# Fitting a nanobody to an exposed sheet

How does a binder grip a protein surface where greasy and polar side chains lie side by side? Valines, a leucine and tyrosines invite burial, while a neighbouring glutamine and arginine need partners or water. That is the problem posed by the C-terminal domain-containing protein of the aspartate carbamoyltransferase regulatory subunit from Candidatus Marsarchaeota.

The target: MENVTVVLHTQKIEPVLKLLENSEATIQKKQQEVRITLKQAPNELLLKILLLYEDAKFYVDSEEFTPEFPGVLSGFMNCPNANCVTSQPREPVKPEFVVVRKSPPLLQCSYCGRYVPKEAITPELLTLKRFVPPW

The starting nanobody: QVQLVESGGGLVQPGGSLRLSCAASGFTISDAVFNWYRQVPGQGLEWVTSINDLVPPHYADSVKGRFTVSRDNPKSTVSLQMNSLKPEDTGVYYCMALDIGEPLSYHWGQGTQVTVSS

The predicted pose of the binder on its target:
């Protein structure tokens, strides 16, 4: 999706700045309002912002919309279960979650079955670690 | 009061089949996410499969293609068809219902033993 405007009402912008590291974004701050203009906005990026900032508003051409959760999220979030196969450093398995409920979001890991309610989702979980070759 | 009762376990030879049932009472089955877990001797609880009204059922890799979960909402039952059973499928199988109200409520059955042995 192109030319998305995100409006947040927060003084805590560090989590969203982390999500935007590889994005073309313009950020305007006015006291408690943060306006982010995204030239290219994949739906998963918008969903991560919504998970961290529940009052986020999203606009295309001045028309408000809500990004929709798909039925399955792949390569989206780390599993909080340290015993999950996707949490093992020697297993190059992408995390995958089934979206059990969209509002409020409830995710379930496709590998270990761990349920992750919205309240358990942290900025750290939404930041995927890069694969490091075993050599 | 919420009750889950598993049945259908037993002794079966490798390659055999069993069908487990989970009879639910005390809530509407369509309002819950139903899960099968198993306790393998010497290991922790292992998730097997889940079924709900929102998404297709999904399975742990170790059982995919061999196990099929289904539900019968009028009878308040969830079933697990287990085919091509292996010795490593041996364990106590638990039904768990997750009531996705707020807060989340987890309800466990007492378990049914499945033994796969020659």
């Amino acid at each position: 999706m192109e030319n998305v405007t995100v409006v947040l009402h927060t003084q805590k912008i560090e989590p969203v700045l982390k999500l935007l590291e590889n994005s073309e974004a313009t950020i305007q701050k006015k006291q408690q309002e943060v306006r982010i203009t995204l030239k290219q906005a994949p739906n998963e990026l918008l969903l991560k912002i919504l998970l961290l900032y529940e009052d986020a508003k999203f606009y295309v051409d001045s028309e408000e919309f809500t990004p929709e959760f798909p039925g399955v999220l792949s390569g989206f979030m780390n599993c909080p279960n340290a015993n999950c196969v996707t949490s093992q450093p020697r297993e190059p398995v992408k995390p995958e979650f089934v979206v059990v409920r969209k509002s409020p979001p409830l995710l379930q890991c496709s590998y270990c079955g761990r349920y992750v309610p919205k309240e358990a989702i942290t900025p750290e979980l939404l930041t995927l670690k890069r694969f490091v070759p075993p050599w | 009061q919420v009750q889950l009762v598993e049945s259908g376990g037993g002794l079966v030879q490798p390659g055999g089949s069993l069908r487990l049932s989970c009879a639910a009472s005390g809530f509407t089955i369509s309002d819950a996410v139903f899960n099968w877990y198993r306790q393998v001797p010497g290991q922790g609880l292992e998730w097997v499969t889940s079924i709900n009204d929102l998404v297709p059922p999904h399975y742990a890799d170790s059982v995919k293609g061999r196990f099929t979960v289904s539900r019968d909402n009028p009878k308040s039952t969830v079933s697990l068809q287990m085919n091509s059973l292996k010795p490593e499928d041996t364990g106590v199988y638990y039904c768990m219902a997750l009531d996705i109200g707020e807060p989340l409520s987890y309800h466990w059955g007492q378990g049914t033993q499945v033994t796969v042995s020659s």

Residues are numbered sequentially along each chain, without an antibody scheme. Every structure and binding change here is computed, and none is measured. The starting design is our first lead.

## H58F, L98S and I100T

Binder H58 touches target V98 and hydrogen-bonds to Q108. Binder L98 rests on target Y115, and binder I100 against target R101 and L106. Briefly, what do H58F, L98S and I100T do to binding?

They greatly impair it in the model, which finds no reliable pose. Losing a hydrogen bond and two greasy side chains together may be too costly.

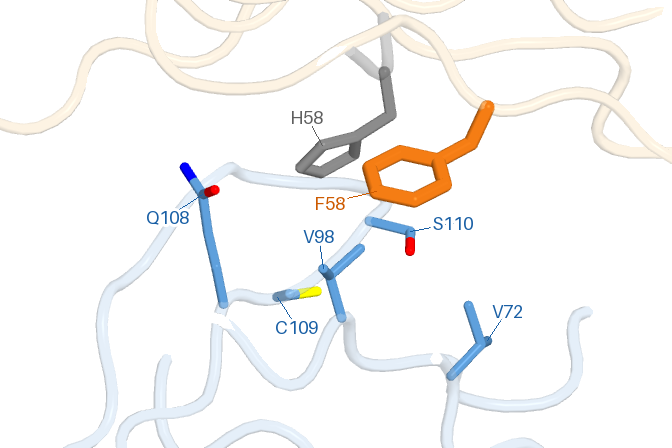
H58F near target V98 and Q108, with the old side chain gray, the new orange and target residues blue. These views use one predicted model apiece and draw its polar contacts as dashes; only those that persist from model to model count as bonds in the text.

## N52F, L104R and Y106F

Binder N52 grazes target V100, binder L104 lies on target L106 and P117, and binder Y106 brushes target Y115. True or false: N52F, L104R and Y106F change binding very little.

False: predicted binding deteriorates sharply, with no dependable pose. Charge on a greasy patch or bulk at binder position 52 could be responsible.

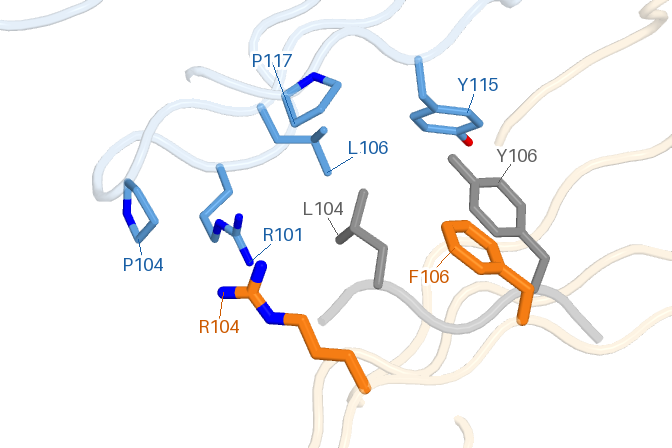
L104R and Y106F, overlaid on the earlier pose, near target L106, Y115 and P117.

## N52F, H58L and I100L

These binder positions meet target V100, the V98/Q108 pair and the R101/L106 pair, respectively. Do N52F, H58L and I100L strengthen or weaken the complex?

They are predicted to weaken it greatly, leaving the pose uncertain. N52F recurs, which raises suspicion without isolating it.

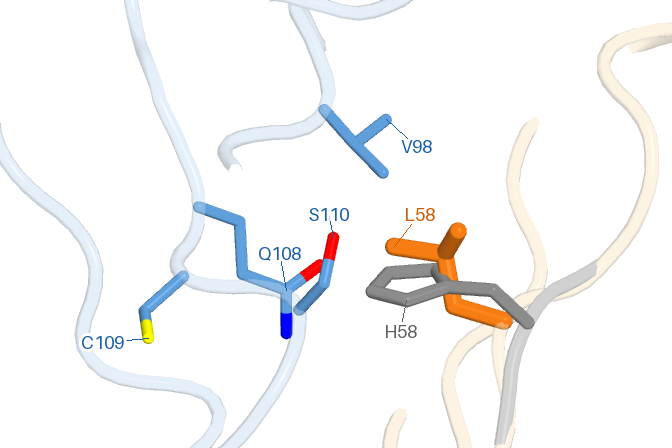
H58L, overlaid on the earlier pose, near target V98 and Q108.

## V33P

Binder V33, in CDR1, sits against target Y115. What does V33P mean for binding?

Predicted binding improves, and this candidate becomes the current lead. Proline keeps the tyrosine contact, although binder I100 loses its backbone hydrogen bond to target R101. The ring may stiffen the loop while still offering a nonpolar face.

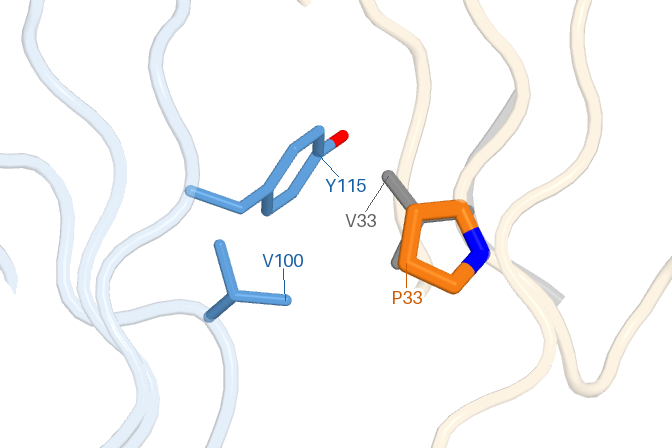
V33P beside target V100 and Y115.

## I100L

Binder I100 still leans on target R101 and L106. True or false: I100L makes little difference to the current lead.

True, according to the model, so the lead stays. Leucine only skims those residues, and binder W47 loses contact with target Y111. Snug packing here seems dispensable.

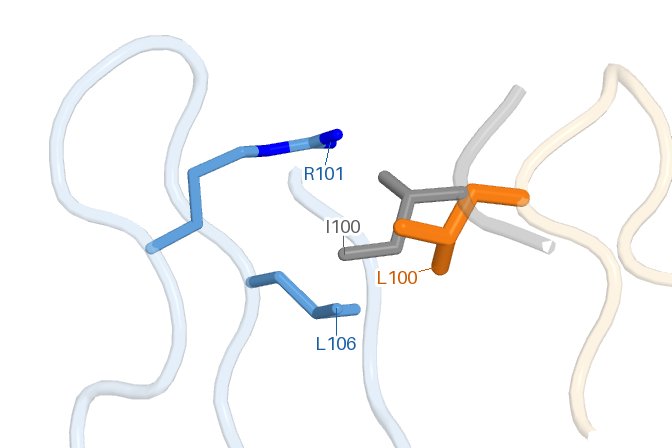
I100L beside target R101 and L106.

## N35F

Binder N35 both touches and hydrogen-bonds to target Y115. Does N35F tighten or loosen the complex?

It loosens the modelled complex drastically, and no credible pose emerges. Phenylalanine cannot make that hydrogen bond and probably crowds the tyrosine.

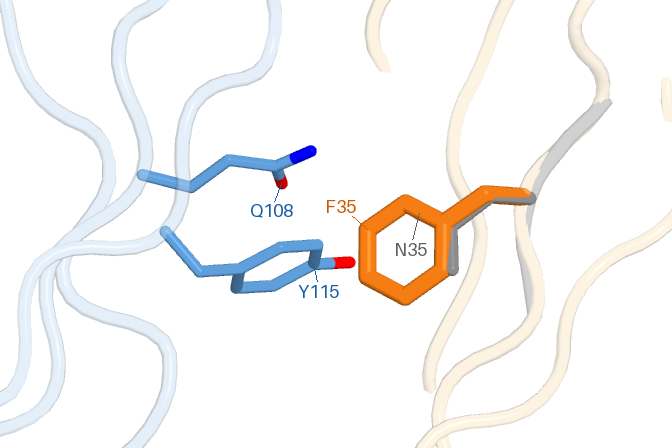
N35F, overlaid on the earlier pose, near target Q108 and Y115.

## N52V, V55L and H58L

In CDR2, binder N52 grazes target V100, while binder V55 and H58 share target V98, with H58 also bonding to Q108. In short, how do N52V, V55L and H58L affect binding?

They badly impair predicted binding. With no trustworthy pose, contacts cannot tell us why.

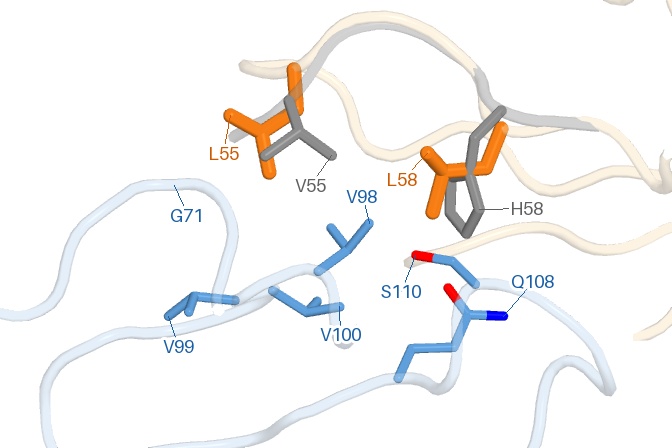
H58L and V55L, overlaid on the earlier pose, near target V98, V100 and Q108.

## T28N, V55L and H58L

Binder T28 has no steady contact, whereas binder V55 and H58 flank target V98. True or false: T28N, V55L and H58L leave binding much as it is.

False: computed binding falls steeply, again without a settled pose. The two leucines may suit this version of the loop poorly, but neither is tested alone.

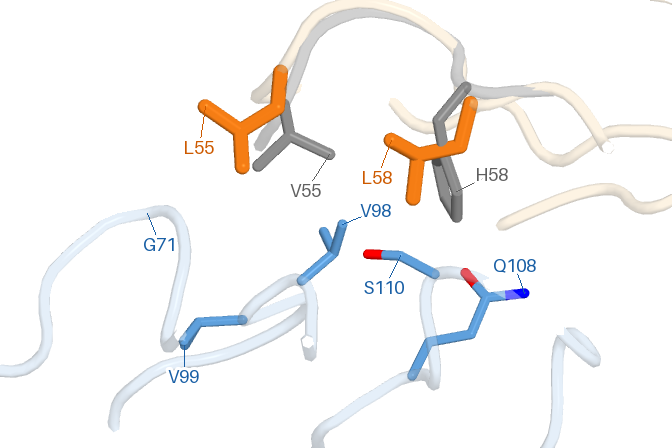
H58L and V55L, overlaid on the earlier pose, near target V98, V99 and Q108.

## P56R, H58L and I100L

Binder P56 makes no lasting contact, H58 meets target V98 and Q108, and binder I100 meets target R101 and L106. Do P56R, H58L and I100L strengthen or weaken the complex?

They strengthen it in the prediction, and all three enter the current lead. Binder L58 trades the hydrogen bond for packing across target V98, Q108 and S110. Binder L100 bonds through its backbone to target R101, while binder R56 finds no steady partner. A like-charge approach between binder E102 and target E119 disappears, as do two packing contacts elsewhere.

H58L also appears in three much poorer candidates, so its surroundings seem to matter.

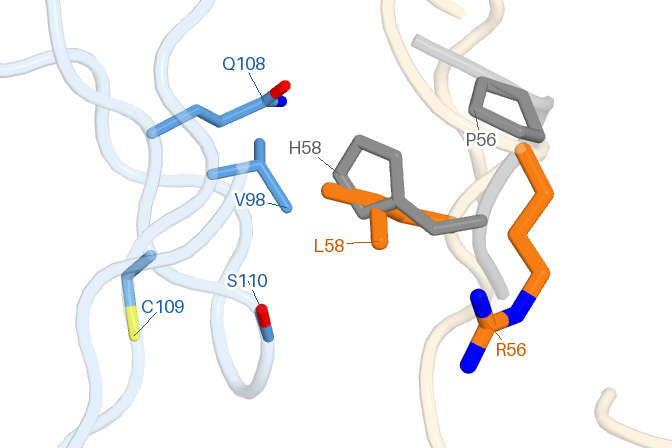
H58L and P56R near target V98, Q108 and S110.

## P33Y, N52Y and E102S

Binder P33 now rests on target V100 and Y115, binder N52 brushes target V100 and Q108, and binder E102 touches target P104. What becomes of binding with P33Y, N52Y and E102S?

It suffers heavily in the model, with no reliable pose. Two added aromatic rings probably overfill the space around target V100.

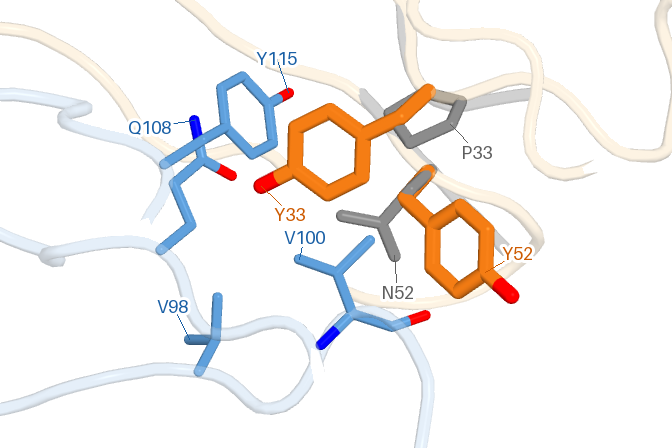
P33Y and N52Y, overlaid on the earlier pose, near target V100 and Y115.

## F34M, N52V and Y106E

Binder F34 and Y106 have no steady contacts, and binder N52 only skims target V100 and Q108. True or false: F34M, N52V and Y106E hardly alter binding.

False: predicted binding improves, making this the current lead. Binder V52 settles against target V100, while binder L54 and V55 lose their packing. M34 and E106 of the binder stay out of contact. A compact greasy side chain plausibly suits the target valine, though N52V is not isolated and also occurs in a much weaker candidate.

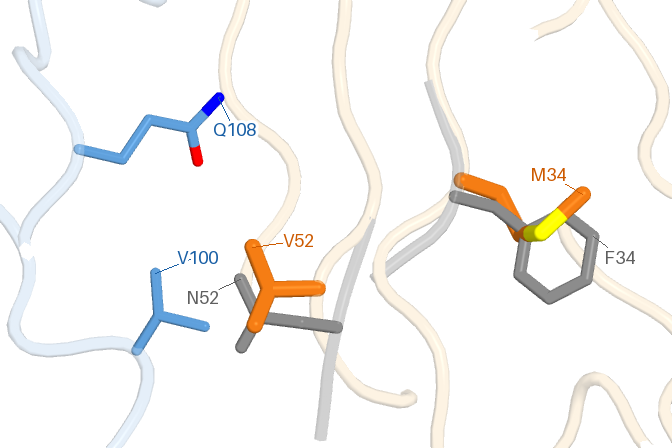
N52V and F34M, with target V100 and Q108.

## V52P, L54G and R56P

Binder V52 presses on target V100, binder L54 has no steady partner, and binder R56 grazes target V98 and V99. Do V52P, L54G and R56P strengthen or weaken the complex?

Neither, the model says, and the lead is unchanged. Binder P52 keeps the contact with target V100, while binder G54 and P56 make none that lasts. Another small nonpolar residue apparently serves at position 52.

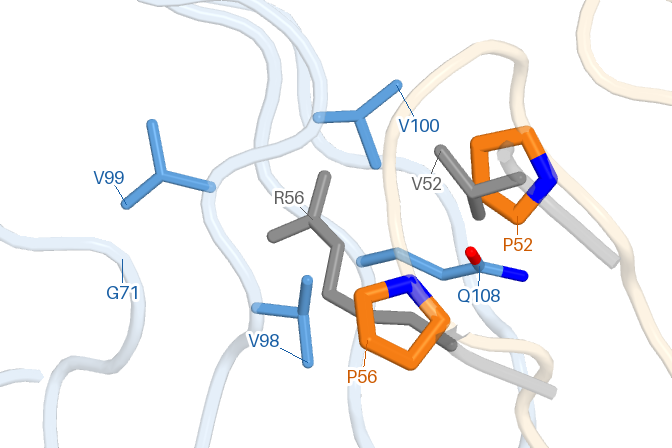
V52P and R56P near target V98, V99 and V100.

## Y59N, L100Y and L104S

Binder Y59 brushes target S110, binder L100 makes its backbone bond to target R101, and binder L104 lies on target P117. Briefly, how does binding respond to Y59N, L100Y and L104S?

The prediction is far worse. Binder Y100 packs against target R101 and L106 without the backbone bond, and binder N59 and S104 lose touch. Binder E102 again approaches target E119, so repulsion and lost greasy contact may both contribute.

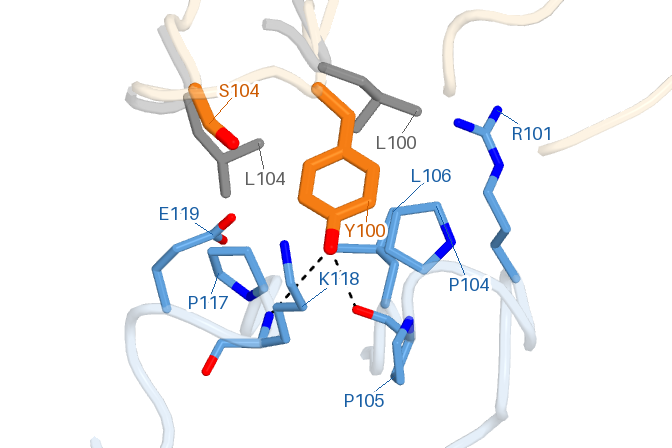
L100Y and L104S, with the old binder overlaid on the new pose, near target R101, L106 and P117.

## V55L, D99L and G101D

Binder V55, D99 and G101 all lack steady target contacts. True or false: V55L, D99L and G101D have little effect on binding.

False: modelled binding improves, and the current lead takes all three mutations. Binder L55 lightly touches target V98, V99 and V100, binder L99 and D101 have no steady partners, and binder L100 loses its backbone bond. These contacts do not explain the gain. Notice, though, that leucines at binder positions 55 and 58 can coexist in this altered loop.

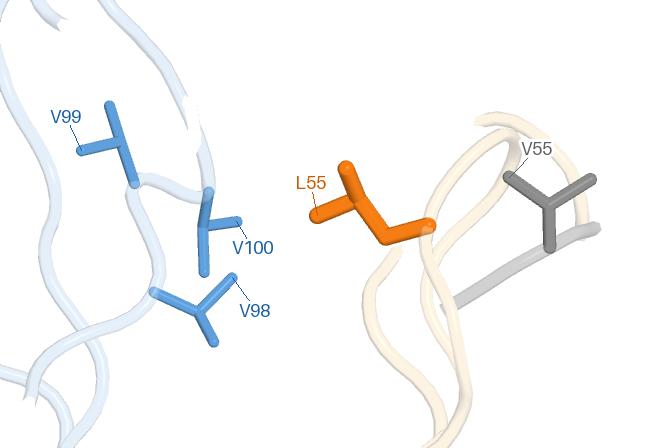
V55L, with the old binder overlaid on the new pose, beside target V98, V99 and V100.

## S50N, E102T and L104R

Binder S50 hydrogen-bonds to target Q108, binder E102 has no steady contact, and binder L104 skims target R101, L106 and P117. Do S50N, E102T and L104R tighten or loosen the complex?

They are expected to loosen it greatly, and no dependable pose is found. Asparagine may be too long for serine's hydrogen bond, and arginine may be repelled by target R101.

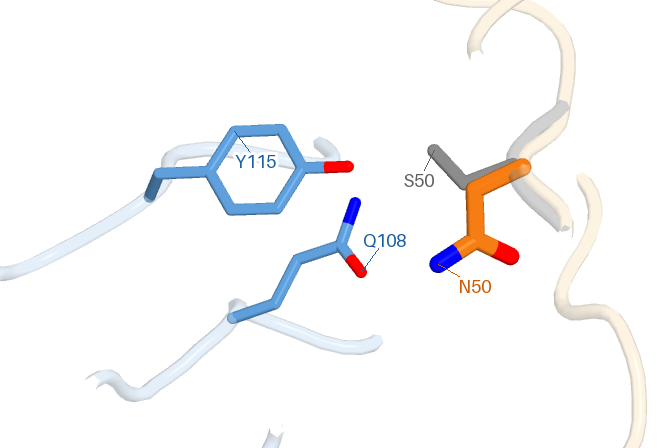
S50N, overlaid on the earlier pose, near target Q108 and Y115.

## What this target asks of a binder

The best design carries V33P, F34M, N52V, V55L, P56R, H58L, D99L, I100L, G101D and Y106E. Its predicted binding is far better than the start's, and its interface is modelled with confidence.

Its sequence: QVQLVESGGGLVQPGGSLRLSCAASGFTISDAPMNWYRQVPGQGLEWVTSIVDLLRPLYADSVKGRFTVSRDNPKSTVSLQMNSLKPEDTGVYYCMALLLDEPLSEHWGQGTQVTVSS

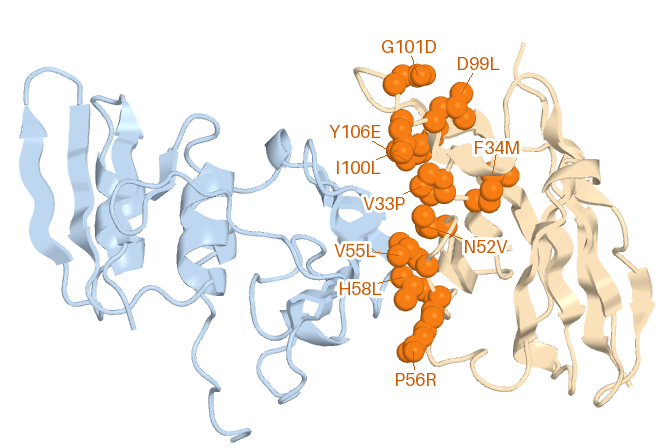
The final complex, with the target pale blue, the binder pale orange and changed side chains as orange spheres.

The predictions favor surrounding target Y115 with a compact proline at binder position 33, a hydrogen-bonding asparagine at 35 and a greasy leucine at 98. The binder's framework W47 lays its broad ring on target Y111, C112 and G113. Binder S50 supplies a small polar partner for target Q108, and binder L58 covers target V98, Q108 and S110, given a suitable CDR2 around it.

They also favor a small nonpolar residue at binder position 52 and keeping leucine at 104. Avoid phenylalanine at 35 and, more tentatively, aromatics at 33 and 52, polar replacements at 98 and 104, and an acid near target E119. Only the first of these warnings rests on a single mutation.